# Mutating a nanobody against RecX

The surface this nanobody covered on RecX, a regulatory protein from Phascolarctobacterium, was built from helices and the loops beside them. It offered leucine and aromatic side chains, charged groups and stretches of exposed backbone. All structures and binding outcomes described here came from computation, and none was measured.

Target sequence: MLNRSSKNLTTEQEAYDYALDILSYRDYSRKDMELKLKRKGADAVIIKSTIQKLLEYGFLDEKRYGQRVFEAWLSKKYYGRCHLRLELQKKNVAERYINDILAQFSEAEEQERAEKALQSCLKRNPKKYDPATQEGRAAIGRYLYARGFASKYIQKSINNIHGSVILMDDC

Starting nanobody: QLQLVESGGGLVQAGGSLRLSCTASGSTEPMGWFRQGPGKEREFVAVINPDGSYTYYVDSVKGRFTISRDNAKNTLYLQMNSLKSEDTAVYYCAAVGVTHGGEWYWGKGTRVTVSS

The two are predicted to dock like this:
Amino acid sequence: MLNRSSKNLTTEQEAYDYALDILSYRDYSRKDMELKLKRKGADAVIIKSTIQKLLEYGFLDEKRYGQRVFEAWLSKKYYGRCHLRLELQKKNVAERYINDILAQFSEAEEQERAEKALQSCLKRNPKKYDPATQEGRAAIGRYLYARGFASKYIQKSINNIHGSVILMDDC
Amino acid sequence: QLQLVESGGGLVQAGGSLRLSCTASGSTEPMGWFRQGPGKEREFVAVINPDGSYTYYVDSVKGRFTISRDNAKNTLYLQMNSLKSEDTAVYYCAAVGVTHGGEWYWGKGTRVTVSS
């Protein structure tokens, strides 16, 4: 038989102290902090008061949280901006900051990632992803699309390697 | 990566005072002191907002401990007065860094022992 767990956050001080404690383990979106407080039994008035104080004094910051998600995402080196947008949404980054964060991911970085992802798939299965064939170029396109690259970077990466192959053959 | 280095811990008699320092390797946003006593979970002790205009303390240290920061030196302080045996813990500096995604970073801690 389960023992009853006792502690609910029944005062604003209890909720605020709890919030500061868990922020020491990781940063939170406003939405995720609200959910944490609710799961600990805080009522809506206490949650609203706690969130307001955390935001006012900078202990919770939705722009900072979104920046953290972006910085962590940068390690996913074979993924493009569409994947980044979905990750920001999945992590509950405030919608008003998503476009500002996406603007930080440069076109040059996305193009470079697309080219590296193309080289990776070519090394793994050179027959399937053969850029000299139409079927291979289509397979490359689907692979890069699935990794969230915008179509212009996909097409440019295919053109760069297909053109290189053609130029080498002509020479 | 943001690095935090605490100093100033040691052995002190009850009723005594100790001053902890924490130097950050770069600019920080909110900072705080946390502590973990023997067999206990880590708890916040004091927090301070980025410009130092707002501080907040756990009830057990109010009136005895003072948190402050010097942003020009990237340094956080904790003045601990009227120490009690229940203040015995490893004290950790924590900060949100301006770079590297704004995660909370932690020092290795400094031990404070208060003897009766």

Each mutant was built on, and compared with, the best design up to that point, called the reference. Numbering runs sequentially along each chain and follows no antibody scheme.

## V47N/V96Y

Binder V47 rested against target L20 and F59, and binder V96 against target R64. The V47N/V96Y variant was predicted to bind worse. It could not be placed reliably on the target. A polar amide may have suited the greasy patch poorly, or tyrosine may have been too bulky, but the effects could not be separated.

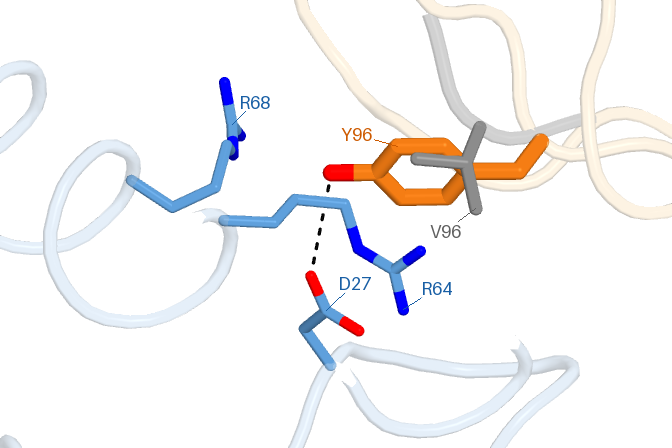
V96Y near target D27, R64 and R68, with the old side chain gray, the new one orange and target residues blue. The close-ups each come from a single predicted structure, whose polar contacts are dashed; the text follows the consensus of the predictions, so the two can differ.

## Y54I

Binder Y54 hydrogen-bonded to target Y16 and lay against target Y57 and F59. Y54I was expected to weaken binding. No dependable bound structure emerged, though a short, branched side chain would plausibly fit these aromatics less well than a flat ring.

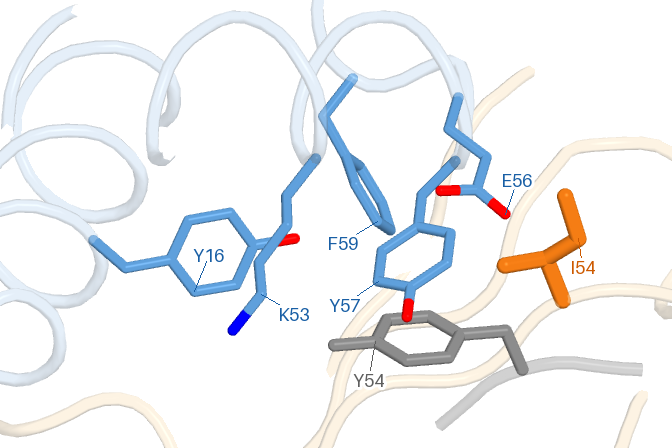
Y54I beside target Y16, K53, E56, Y57 and F59.

## Y54W/Y56R

This pair changed the same tyrosine along with binder Y56, which touched target Y16, D17 and L20 and hydrogen-bonded to D17. Introduced into the starting binder, Y54W/Y56R was a predicted setback. Its placement was uncertain, leaving no contacts to interpret. A larger ring and a positive charge near target D17 apparently could not stand in for the tyrosines.

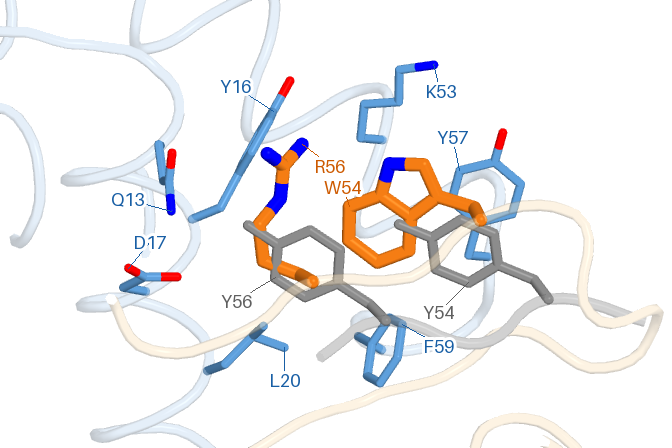
Y54W and Y56R with target Q13, Y16, D17, L20, K53, Y57 and F59.

## V96I

Binder V96, which touched target R64, grew by one carbon. The mutant was classed as strongly affinity-enhancing in the prediction and became the reference.

The binder shifted, and I96 met target L23 and F59. Binder E41 also reached target R4, while binder W106 lost its hydrogen bond to the target S24 backbone. Isoleucine probably found better partners in this hydrophobic patch than valine had in arginine.

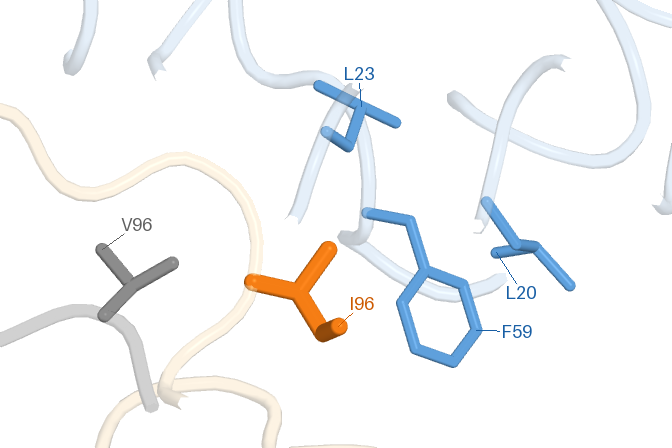
V96I near target L20, L23 and F59, with the old binder overlaid on the new pose.

## E29Y

Binder E29 formed a salt bridge with target R68. The E29Y variant was predicted to bind about as well and was not kept. Y29 found no lasting partner, and binder E41 left target R4. The salt bridge may have been worth little, as is common for charge pairs exposed to water.

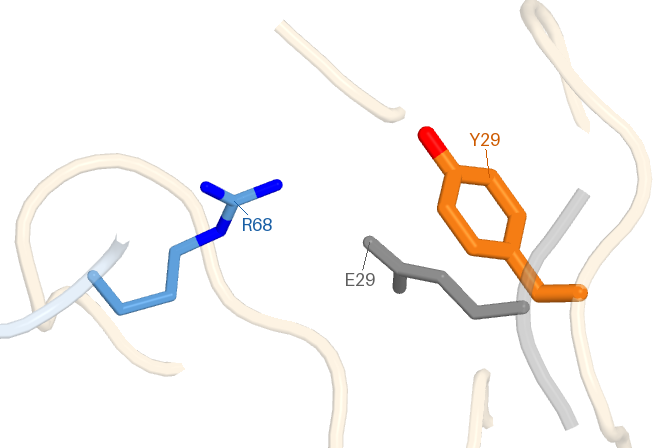
E29Y beside target R68.

## N49D/A95G

Binder N49 grazed target Y57 and F59, while binder A95 had no consistent target contact. N49D/A95G was expected to weaken binding greatly.

D49 settled against target Y57 in a shifted pose. Binder W104 gained a hydrogen bond to the target L23 backbone, but binder I96 left that leucine and the E29 salt bridge broke. A charge beside aromatic rings may have been costly, or glycine may have loosened the support for I96.

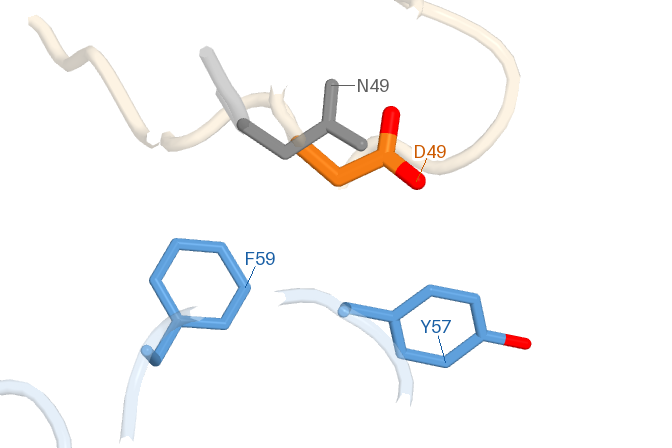
N49D beside target Y57 and F59.

## Y56H/W104M

Binder Y56 lay against target Y16 and L20 and hydrogen-bonded to target D17, while binder W104 only brushed target S24 and Y25. In this binder, Y56H/W104M was a large predicted setback.

H56 retained the tyrosine's partners and M104 packed against target S24 and Y25. Binder E41 and F44 lost their hold on target R4 and D17, respectively, but the contacts did not readily explain so large a drop.

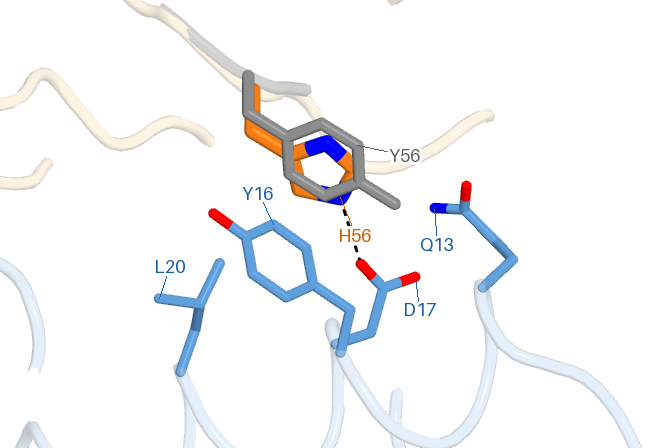
Y56H with target Q13, Y16, D17 and L20.

## E29Y/W104N

This mutant replaced binder E29, salt-bridged to target R68, and W104, which skimmed target S24 and Y25. The prediction classed it as affinity-enhancing, and both mutations joined V96I in the reference.

Y29 hardly reached target R68. N104, however, nestled against target S24 and Y25 and hydrogen-bonded to the backbone of target L23 and S24, while its own backbone paired with that of Y25. Since E29Y alone had been neutral, the gain probably came from asparagine, whose compact amide suits exposed backbone.

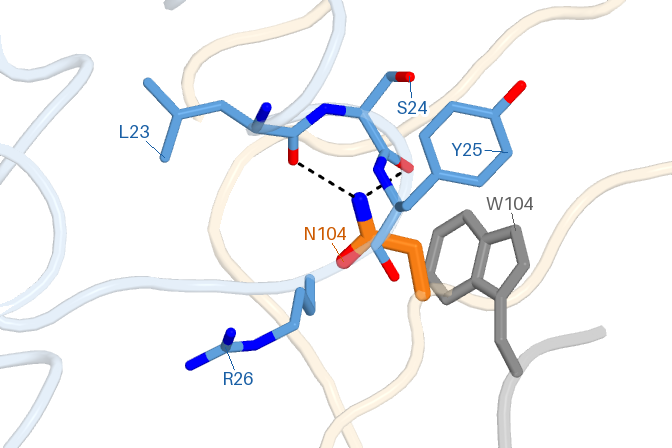
W104N near target L23, S24, Y25 and R26, with the old binder overlaid on the new pose.

## N104Q

Binder N104, hydrogen-bonded along the target backbone from L23 to Y25, was lengthened by one methylene. The N104Q variant was predicted to bind worse. Q104 kept only its packing against target Y25, and binder F44 lost a backbone hydrogen bond to target D21. Both side chains end in an amide, so reach was the likely difference.

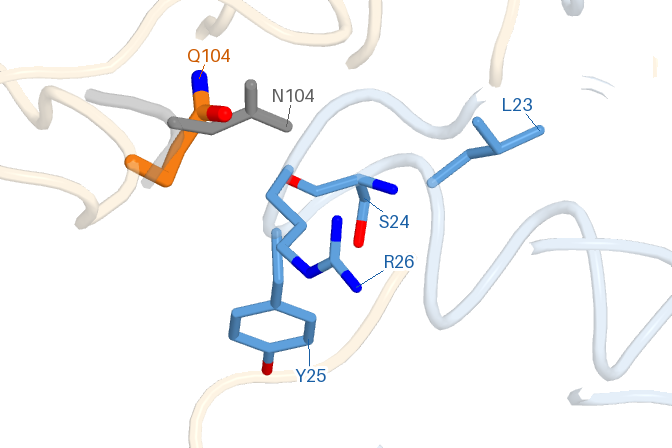
N104Q with target L23, S24, Y25 and R26.

## P30G/N104F

Binder P30 leaned on target F59, and binder N104 held the target backbone from L23 to Y25. P30G/N104F was expected to weaken binding sharply. No trustworthy arrangement of the complex was found. Phenylalanine's side chain cannot replace the amide's hydrogen bonds, and glycine lacks proline's rigidity, so either could have contributed.

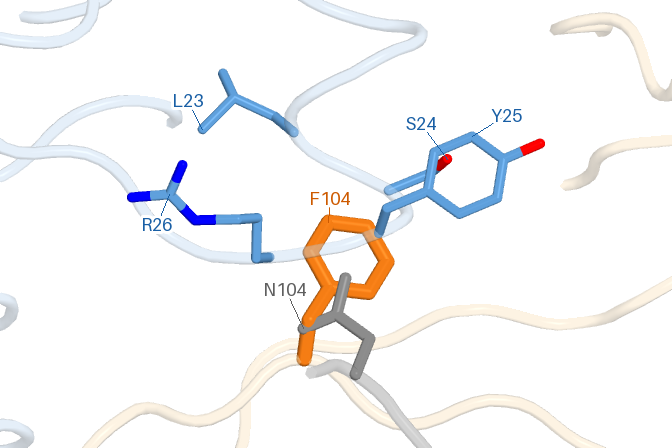
N104F near target L23, S24, Y25 and R26, with the mutant overlaid on the earlier pose.

## N49M

Binder N49 sat against target Y57 in this reference. Introducing N49M was a setback for predicted binding.

M49 touched target F59 instead. Binder I96 and G97 gained contacts, but binder V47 left target L20, and hydrogen bonds from binder F44 to target D21 and binder N104 to target L23 disappeared. The longer side chain may have unsettled the surrounding fit.

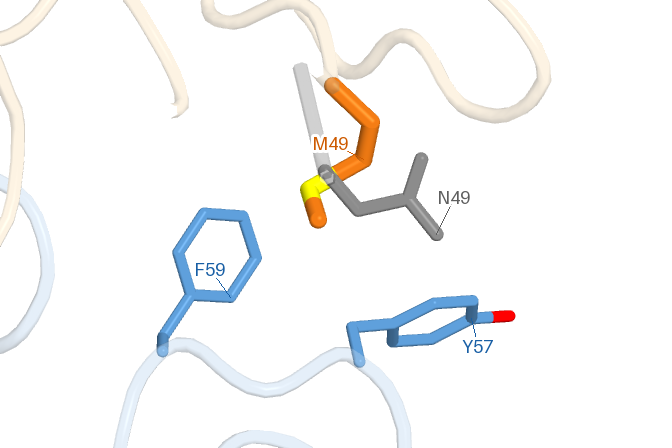
N49M beside target Y57 and F59.

## Y54L

Binder Y54 still hydrogen-bonded to target Y16 and packed against target Y57 and F59. Y54L was classed as reducing predicted affinity. Leucine touched target E56 and Y57 but missed Y16 and F59. Together with Y54I, this suggested that hydrophobicity alone could not replace tyrosine's shape and reach.

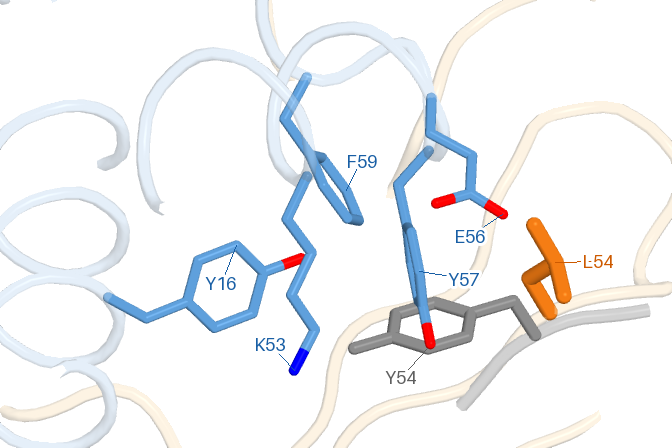
Y54L with target Y16, K53, E56, Y57 and F59.

## V98T/E103G

Binder V98 made only glancing contact with target R68, as did binder E103 with target Y25. The V98T/E103G variant was predicted to bind better and became the reference.

T98 had no stable partner, and G103 merely brushed target Y25 and R26, but the binder moved. Its T28 and P30 engaged target R64 and its F34 met target Y25, while its F44 and V47 left target L20 and F44 lost the bond to target D21. The benefit seemed indirect, perhaps because a more pliable loop let the binder reseat.

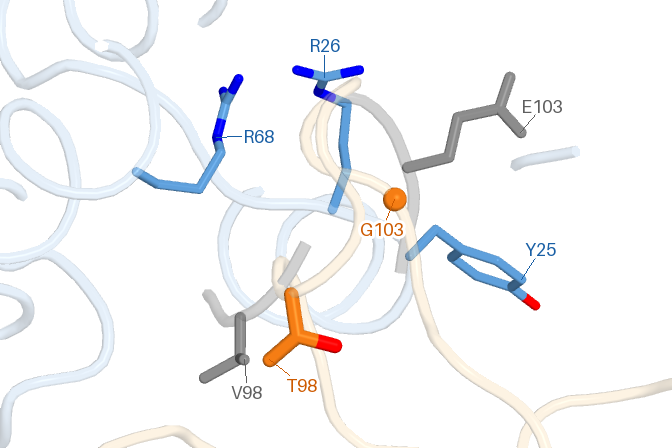
V98T and E103G near target Y25, R26 and R68.

## P30G/N104W

Binder P30 now touched target F59 and R64, while binder N104 hydrogen-bonded to the target S24 backbone and rested on Y25. P30G/N104W was expected to weaken binding greatly.

G30 scarcely reached target F59. W104 packed against target L23, S24 and F59 and made backbone hydrogen bonds, but the pose shifted, separating binder T28 from target R64 and binder F34 from target Y25. Tryptophan's bulk, the missing proline or both may have been responsible.

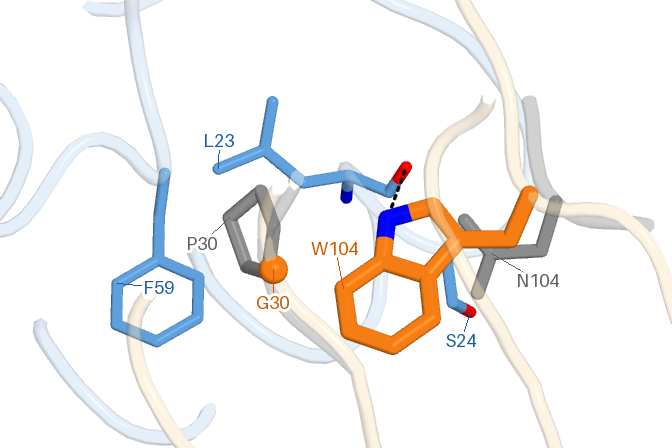
P30G and N104W near target L23, S24 and F59, with the old binder overlaid on the new pose.

## G103E

Binder G103, in light contact with target Y25 and R26, was changed back to glutamate while T98 stayed. In this setting, G103E was a predicted setback.

E103 only grazed target Y25. The binder shifted, bringing its Y29 to target R68 but losing the T28, P30 and F34 contacts gained with V98T/E103G. This isolated a benefit from glycine, probably through the loop shape it allowed.

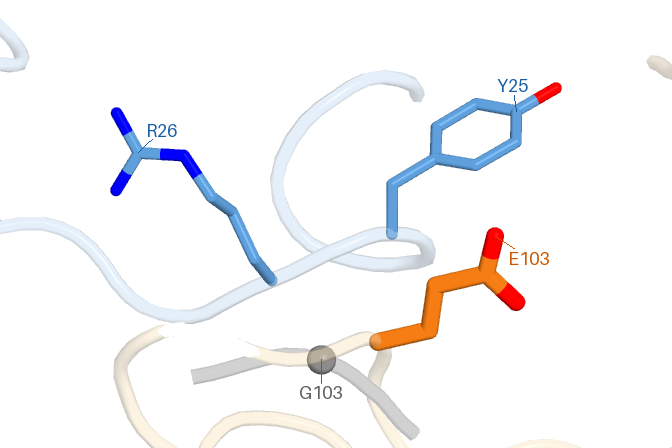
G103E beside target Y25 and R26.

## Y29S/G102R

Binder Y29 lightly touched target R64, and binder G102 made a backbone-to-backbone hydrogen bond with target D27. The mutant's computed classification was strongly affinity-reducing.

Neither new residue held a steady contact, and the altered pose lost contacts with target R64 and Y25. Position 29 had tolerated a change before, which made arginine's disruption of the close backbone approach the likelier cause, although it was not tested alone.

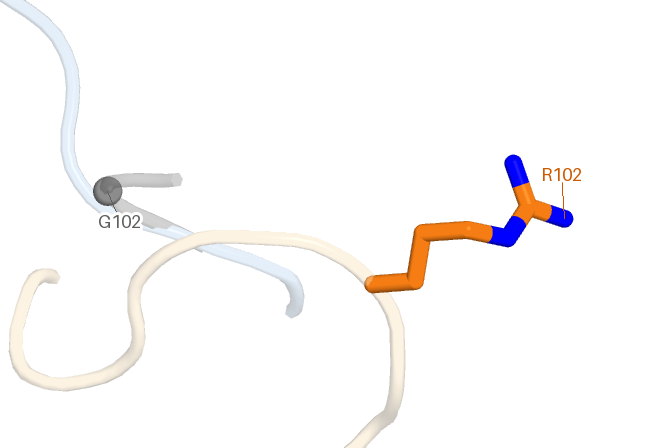
G102R with the old binder overlaid on the new pose and no target residue near enough to draw.

## Y56P

Binder Y56 lay against target D17 and L20. The Y56P variant was predicted to bind far worse, and its position on the target could not be established. Proline removes both the aromatic ring and the backbone amide hydrogen, so it may have distorted the local strand as well as erasing the packing.

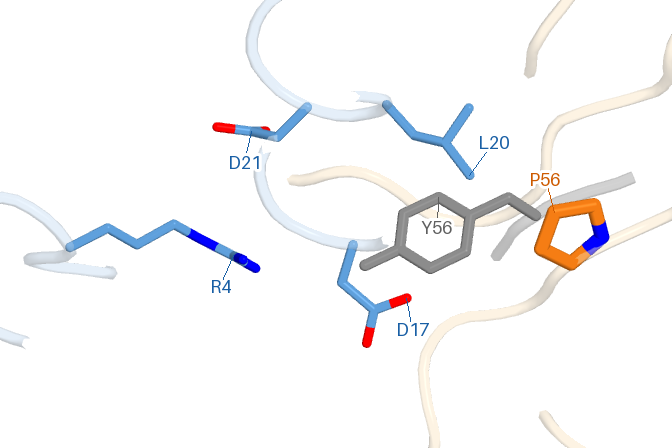
Y56P with target R4, D17, L20 and D21.

## P30V/Y54V

Binder P30 contacted target F59 and R64, and binder Y54 contacted target Y16, Y57 and F59. P30V/Y54V was expected to weaken binding severely.

V30 kept only target F59, and V54 no longer reached target Y16. Backbone hydrogen bonds from binder T28, H100 and G101 also vanished. The result fit the earlier losses at position 54, though replacing proline may have added to it.

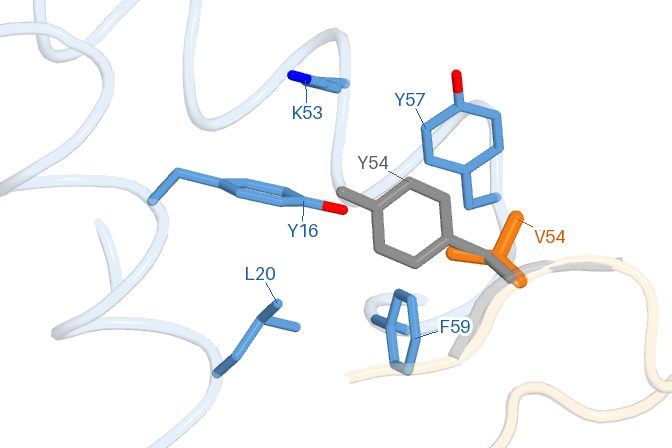
Y54V with target Y16, L20, K53, Y57 and F59.

## E29Y/V96I/V98T/E103G/W104N

The best design of the series carried these five mutations. It was predicted to bind far better than the start, and its interface was modelled with confidence.

Final sequence: QLQLVESGGGLVQAGGSLRLSCTASGSTYPMGWFRQGPGKEREFVAVINPDGSYTYYVDSVKGRFTISRDNAKNTLYLQMNSLKSEDTAVYYCAAIGTTHGGGNYWGKGTRVTVSS

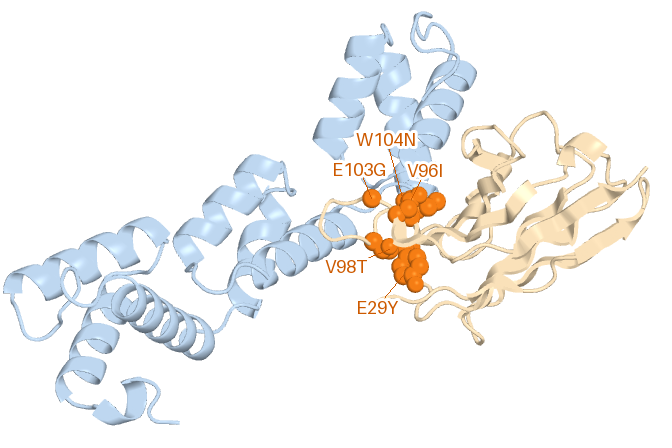
The final complex, with the target pale blue, the binder pale orange and side chains that differ from the start as orange spheres.

## What RecX wanted from a binder

The predictions favored close packing over the target's aromatic and leucine side chains. Binder Y54 spanned target Y16, Y57 and F59, binder Y56 covered target D17 and L20, and binder P30, V47 and N49 gathered around target F59. Tyrosine was preferred at binder positions 54 and 56, and a small neutral amide at 49. Isoleucine clearly beat valine at 96, although its partners moved to target S24 and R26 by the final design.

Along target S24 to D27, the predictions favored small residues and backbone hydrogen bonds. Binder N104, G101 and G102 supplied those bonds, and G103 appeared to help position the loop.

The changes to avoid, by these predictions, were aliphatic residues at binder position 54, proline at 56, methionine at 49, glutamate at 103 and side chains longer than asparagine at 104. Replacing binder P30, V47, A95 or G102 also looked risky, though each was changed only alongside another mutation.